The target is an anti-sigma factor antagonist from Actinoplanes.

Target sequence: MEGTYLTGGDLEAVQVVTPAHQAAPVVELHGDIDREVAEPLWDGVSAGSERGCDVLVDLADVSLIDRAALTMLVRAHHLADRRGCRVCLVAPSAAVRRTLAATGLNAVFPVFGDRRQALRGLPSPSPAPRR

Starting minibinder sequence: MTTIREVELTDDGRRLRAVLEIEQTPDGADVYADVYDLEDGSGRPIITSPRDEPILRMTSPTVTDAIIELLKAHLEEDVSEYYAAQ

Backbone model:
Amino acid sequence: MEGTYLTGGDLEAVQVVTPAHQAAPVVELHGDIDREVAEPLWDGVSAGSERGCDVLVDLADVSLIDRAALTMLVRAHHLADRRGCRVCLVAPSAAVRRTLAATGLNAVFPVFGDRRQALRGLPSPSPAPRR
Amino acid sequence: MTTIREVELTDDGRRLRAVLEIEQTPDGADVYADVYDLEDGSGRPIITSPRDEPILRMTSPTVTDAIIELLKAHLEEDVSEYYAAQ
Repeated sequence: MEGTYLTGGDLEAVQVVTPAHQAAPVVELHGDIDREVAEPLWDGVSAGSERGCDVLVDLADVSLIDRAALTMLVRAHHLADRRGCRVCLVAPSAAVRRTLAATGLNAVFPVFGDRRQALRGLPSPSPAPRR
Repeated sequence: MTTIREVELTDDGRRLRAVLEIEQTPDGADVYADVYDLEDGSGRPIITSPRDEPILRMTSPTVTDAIIELLKAHLEEDVSEYYAAQ
């Protein structure tokens, strides 16, 4: 028995899922994303990018991203880029998409409508950075 | 083509300056940063971007003021980590 379903639908703000072989790691974000959840986001991107794979950040359950969280995405982009891989955003809400456009971050991060689209749009998972 | 932007950073009362070099590329723009502690007197950056490691890659040639503000915040975190590691 795990405790995740016992507490009335309690959700972790950040979950990292490592899909089966050859798939990009997925960092799932939940709720309002601010500075206090930035460390698990960073940990997920850091762990995923060490393998030279692009990392998917799933925003489907995200209602709000504040400026501190946007800064952490920029930091994650920088780390991933040094490792030859990208941070890709999946399923942002209309509100989050407007924020990305208003800041210009839509020119920094690839954005996909869902995970299936994202996985089709990624290069083959390779442990060696090509850059 | 390269454009230079300078922004002031602060960390726990320290005054620093980031020199952002925005390099136009065929795919958009890359941004590099050197960060100087204005009070240490050395003239050497405490943080620098190697030539092939920009702090930001963009698929648009335009680096907006909003992006500059996020890069300022990003670099202030780097500065905080730099001094915490001393």

The structures and binding effects described here may be plausible, but all are computed and none is measured.

What does T25S, in a loop of the binder, do to the starting design?

Result: The design ranks about the same. Neither threonine nor serine keeps steady contact with the target, so removing the methyl group appears to matter little. The starting design remains the running best.

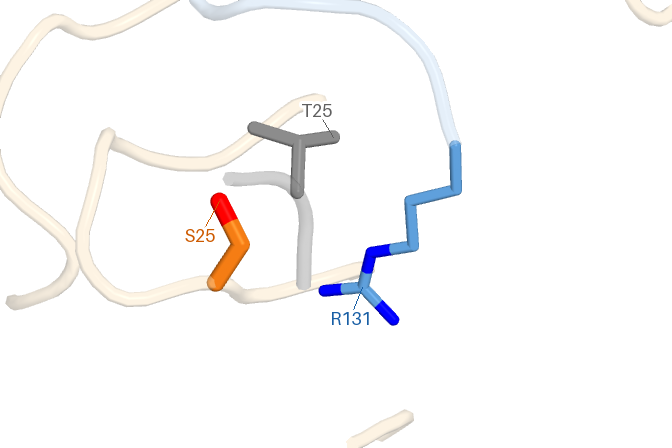
T25S is shown with target R131; in the close-ups, the old side chain is gray, the new one orange and target residues blue. These views use one predicted model apiece and draw its polar contacts as dashes; the text counts only contacts that most of the models share.

How does Q24R, in the binder's second strand, compare?

Result: The prediction is essentially unchanged, and the mutation is set aside. Neither side chain engages the target. Elsewhere, binder L56 gains contact with target H77 while binder E53 loses contact with target R82, with no clear net effect.

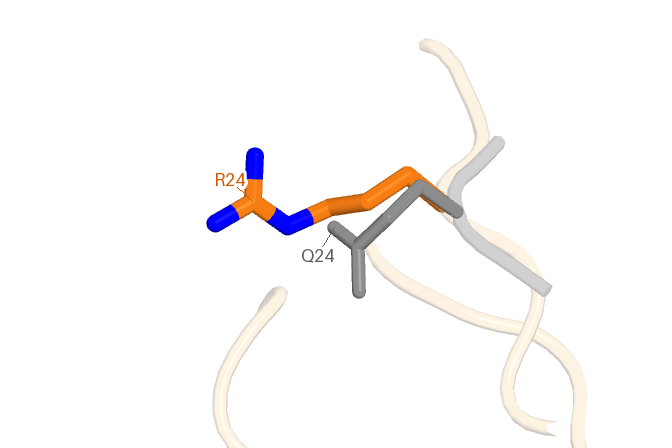
Q24R is shown, with no target residue near enough to draw.

What happens when E53R reverses a charge in a binder loop?

Result: The design ranks far worse. Glutamate rests against target R82, whereas arginine only grazes target D81. The previous design lost the R82 contact at no apparent cost, so the likelier problem is placing a positive charge near a target arginine.

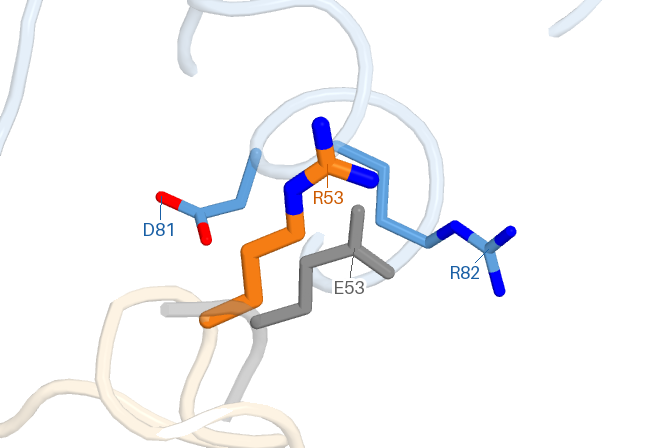
E53R is shown with target D81 and R82.

What about R57N, in the binder's fifth strand?

Result: This mutation is predicted to diminish binding greatly. Arginine lies against target D81 and R131, forms a salt bridge with D81 and has a backbone-mediated hydrogen bond with target H77. Asparagine hydrogen bonds to H77 and D81 and removes the positive charge near R131, but it cannot form a salt bridge. The arginine's charge and reach seem worth more than these neutral bonds.

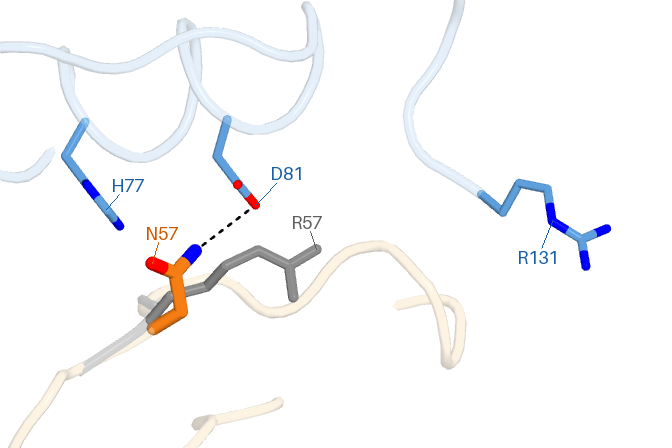
R57N is shown with target H77, D81 and R131.

How does the binder fare with L16F in its second strand?

Result: It comes out ahead in the prediction and becomes the running best. Neither leucine nor phenylalanine has a lasting contact with the target, so the interface does not explain the gain. The aromatic ring might improve the binder's own packing, though that is conjecture.

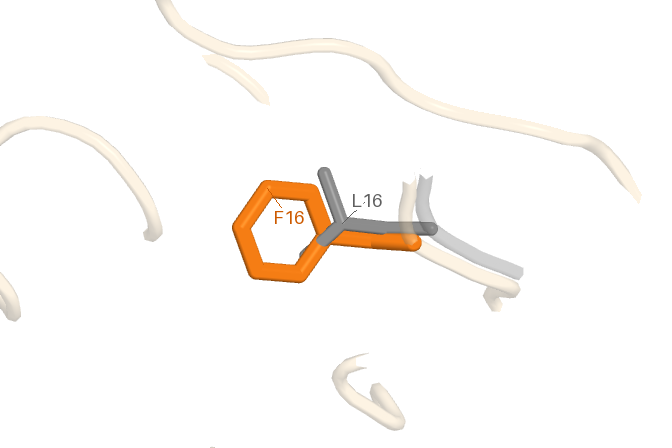
L16F is shown, with no target residue close enough to include.

With F16 in place, what does E81W do in the binder's helix?

Result: The design falls far behind the running best in the prediction. Glutamate forms a salt bridge with target R75, while the bulky, neutral tryptophan finds no steady partner. A new salt bridge between binder E53 and target R82 does not make up the difference, suggesting that the acid facing R75 matters.

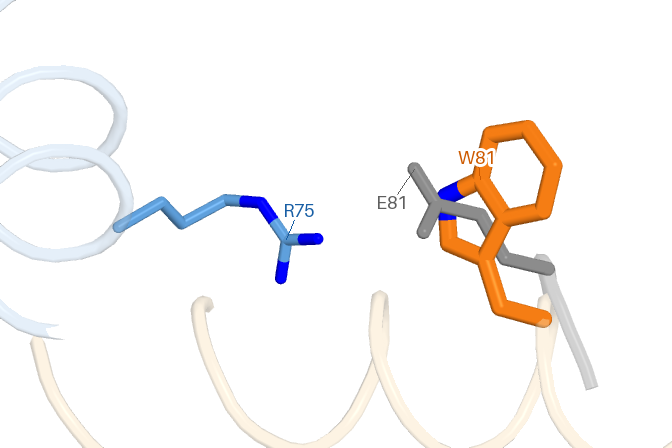
E81W is shown with target R75.

What comes of P54T/R57S/S60M, in and around the binder's fifth strand?

Result: The design ranks far worse, and the prediction cannot place it reliably on the target. In the running best, loop residue P54 brushes target H78 and D81, loop residue S60 brushes target A107, and R57 pairs with D81. Serine cannot preserve that salt bridge, which fits the R57N outcome, but the blame cannot be divided among these mutations.

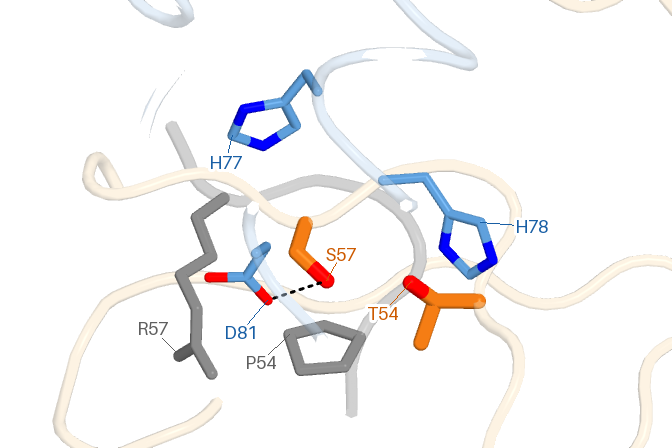
R57S and P54T are shown with target H77, H78 and D81.

How does I55T, in the same binder strand, turn out?

Result: A large drop in binding is predicted. Isoleucine sits against target H78, whereas threonine makes only glancing contact with target H77 and H78. Both side chains branch near the backbone, but threonine is smaller and more polar, so it probably offers too little nonpolar surface to cover the histidine ring.

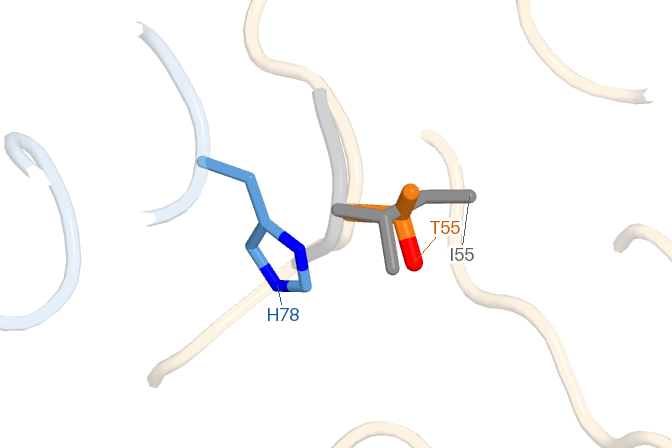
I55T is shown with target H78.

What is the effect of T64D, in the loop before the binder's helix?

Result: The design ranks worse. Threonine hydrogen bonds to the backbone of target T103, and aspartate keeps no steady contact. A hydroxyl can donate a hydrogen bond to a backbone carbonyl and a charged carboxylate cannot, which may explain the loss.

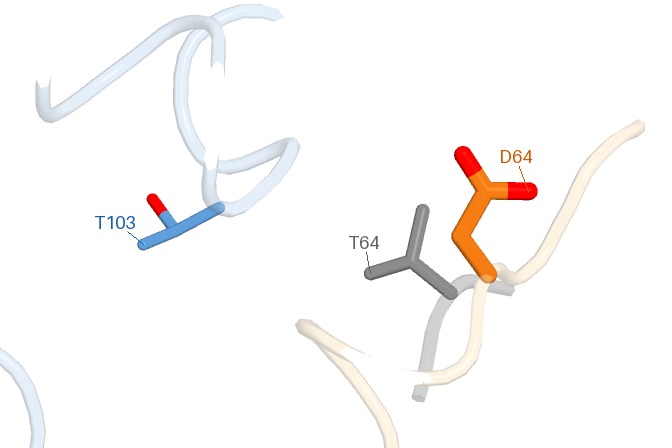
T64D is shown with target T103.

Where does M58W/E69Q/A73Q, spanning the binder's fifth strand and helix, leave the design?

Result: It comes out far behind in the prediction, with no dependable placement on the target. Beforehand, binder M58 leans on target V108, binder E69 forms a salt bridge with target R67, and binder A73 fits against target T71. Larger side chains at 58 and 73 could crowd the interface, and glutamine at 69 removes a charge, but none of these effects is isolated.

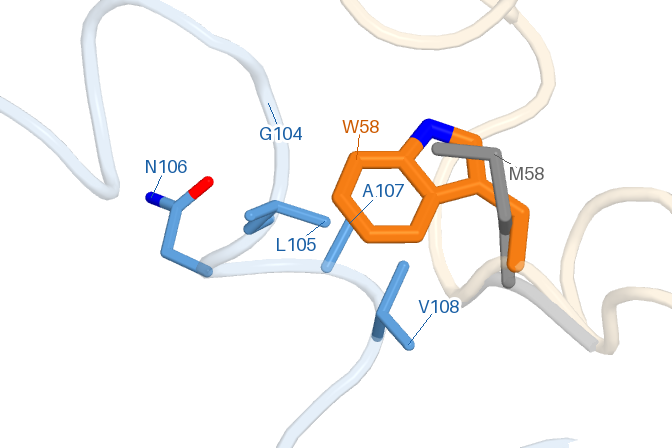
M58W is laid onto the earlier design's pose, with target residues G104 through V108.

What do the binder loop mutations T25S/E39A/T64S do together?

Result: They are predicted to boost binding, and all are carried into the new running best. Positions 25 and 39 have no steady target contact before or after. Serine at 64 keeps the hydrogen bond to the backbone of target T103 that aspartate lost, consistent with a preference for a hydroxyl there. The contacts do not explain the gain, however, and although T25S alone was neutral earlier, no single mutation can take the credit.

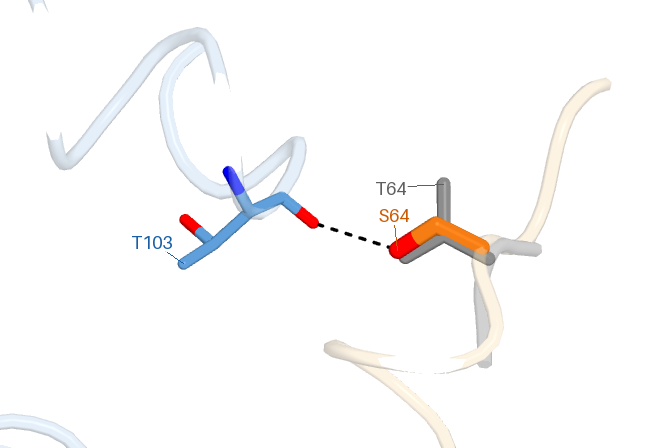
T64S is shown with target T103.

How does this running best respond to I55N in its fifth strand?

Result: The design ranks far worse, and its position on the target becomes uncertain. Polar asparagine replaces the isoleucine that covers target H78. Together with I55T, this suggests that the site needs a substantial hydrophobic side chain.

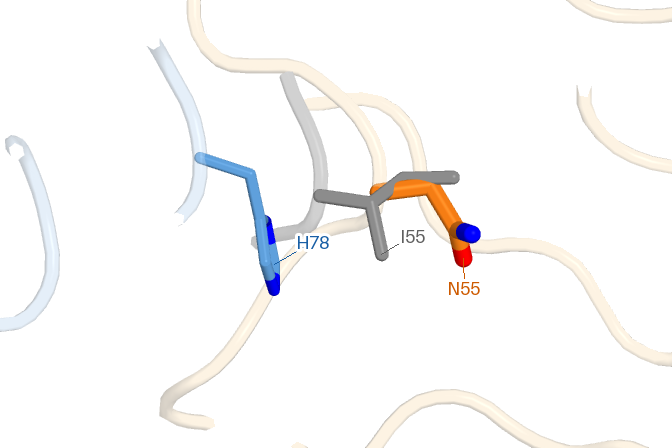
I55N is shown with target H78.

What follows from H74I, in the binder's helix?

Result: The mutation is predicted to diminish binding sharply. Histidine nestles against target V74, R75 and H78 and hydrogen bonds with R75 and H78. Isoleucine touches target T71, V74 and R75 but makes none of those bonds. Neighboring contacts also go: binder I55 leaves target H78, binder L70 leaves target V74, and binder A73 leaves target T71, although binder P54 gains a backbone hydrogen bond with H78. The histidine's shape and polarity seem to organize this whole patch.

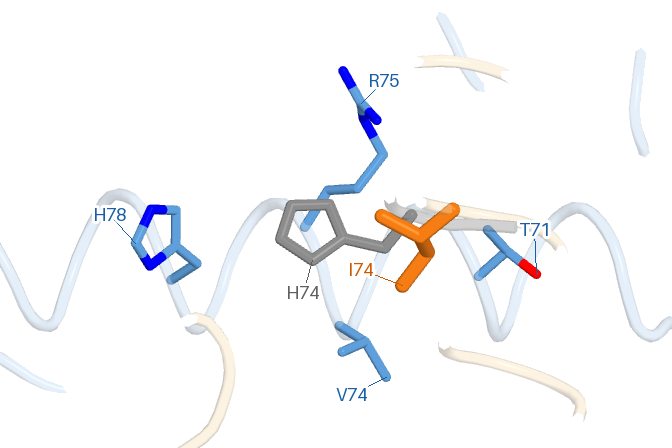
H74I is shown with target T71, V74, R75 and H78.

How does I55T/L56I/I67P, in the binder's fifth strand and helix, compare?

Result: It ranks far below the running best, and no convincing bound arrangement emerges. The original I55, L56 and I67 contact target H78, V108 and the T103–L105 stretch, respectively. I55T was already costly alone, and proline may disturb the helix, but the separate effects of L56I and I67P are unknown.

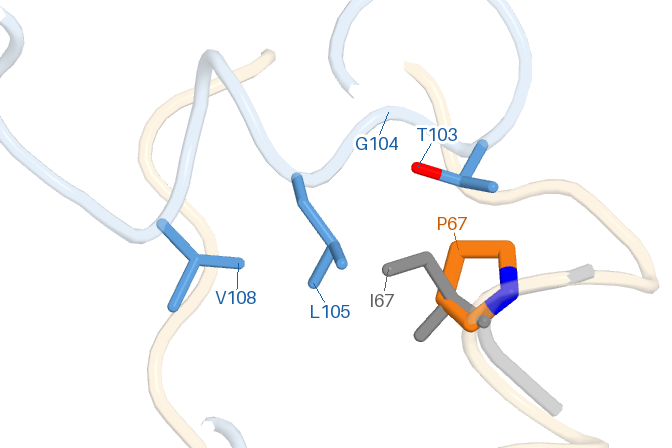
I67P is overlaid on the earlier design's pose, with target T103, G104, L105 and V108.

What does Q24R do in the binder's second strand now that F16, S25, A39 and S64 are present?

Result: The design ranks better and becomes the running best. Position 24 still has no steady target contact, but binder E77 forms a salt bridge with target R35, a pairing also seen in the starting design. Any effect is presumably indirect. Since Q24R made no difference earlier, its value may depend on the surrounding sequence.

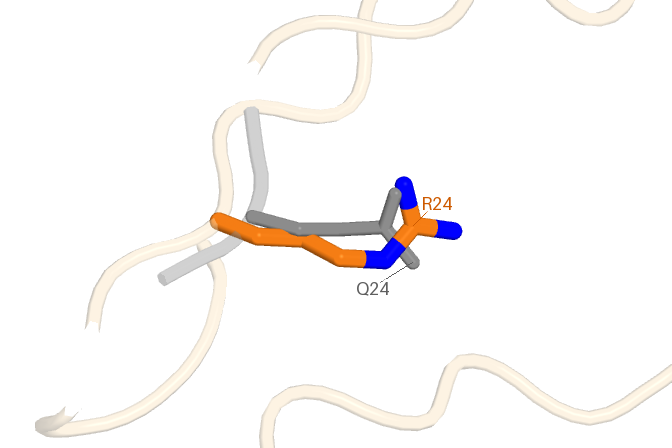
Q24R is shown, with no target residue within drawing range.

What about G28Y/R57Y/H74Q, in a binder loop, the fifth strand and the helix?

Result: The design comes out far behind in the prediction, which cannot settle on how it docks. G28 has no steady target contact, but binder R57 pairs with target D81, and binder H74 hydrogen bonds with target R75 and H78. Other replacements at 57 and 74 were each costly alone, making these likely contributors, though the tyrosine at 28 could also play a part.

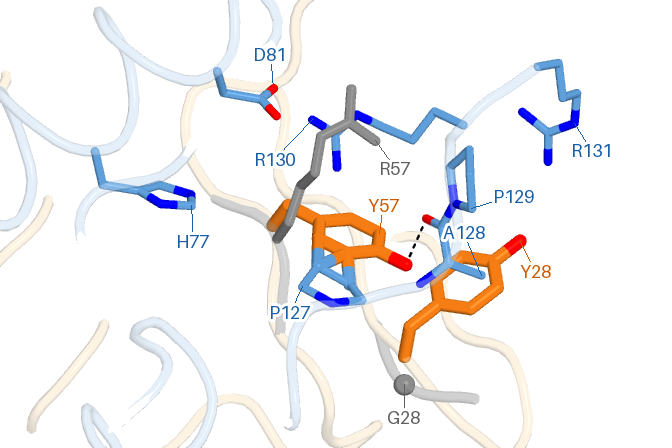
R57Y and G28Y are shown with target H77, D81 and P127 through R131.

How does I67V, in the binder's helix, affect the design?

Result: It is predicted to diminish binding and is not kept. Isoleucine reaches target T103, G104 and L105, while valine retains only G104. Valine is just a methylene group smaller, so this patch appears to depend on reach as well as hydrophobicity.

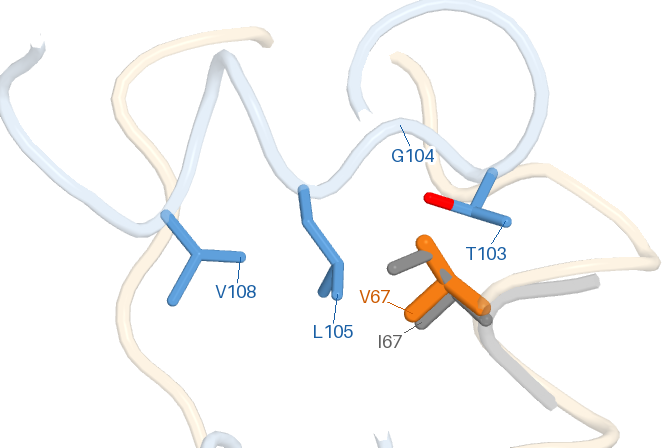
I67V is shown with target T103, G104, L105 and V108.

The best design overall carries L16F/Q24R/T25S/E39A/T64S. It ranks far better than the start, and its interface is predicted with confidence.

Final sequence: MTTIREVELTDDGRRFRAVLEIERSPDGADVYADVYDLADGSGRPIITSPRDEPILRMTSPTVSDAIIELLKAHLEEDVSEYYAAQ

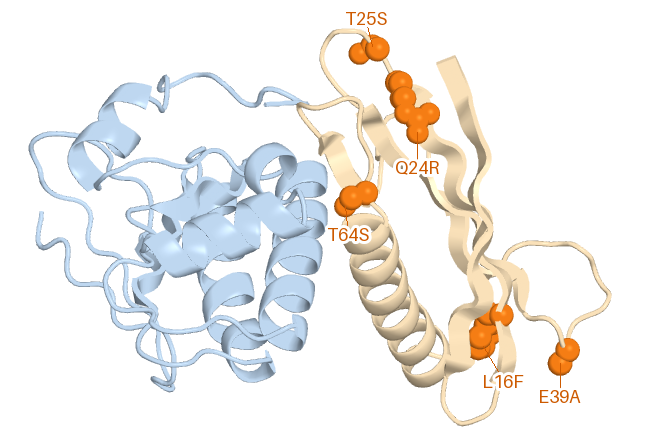
The final complex is shown with the target in pale blue, the binder in pale orange and side chains that differ from the start as orange spheres.

For this target, the predictions favor a strand and helix that combine close hydrophobic packing with complementary charges. Binder I55 covers target H78, binder I67 spans target T103 to L105, and binder H74 supplies packing and hydrogen bonds around target V74, R75 and H78. Binder L56, M58, A66, L70 and A73 add packing, and T59 hydrogen bonds to the backbone of target A107, though none of these is mutated alone.

The favored polar groups are arginine at binder position 57 for target D81, a hydroxyl at 64 for the backbone of target T103, and glutamate at 53 and 81 for target R82 and R75. Binder E77 and D78 add salt bridges with target R35 and R75, respectively.

The predictions argue against small polar side chains at 55, shortening 67, isoleucine at 74, aspartate at 64, and removing or reversing the charges at 53, 57 and 81 as these designs do. They favor preserving the interface chemistry while exploring positions outside it, where most of the retained mutations lie.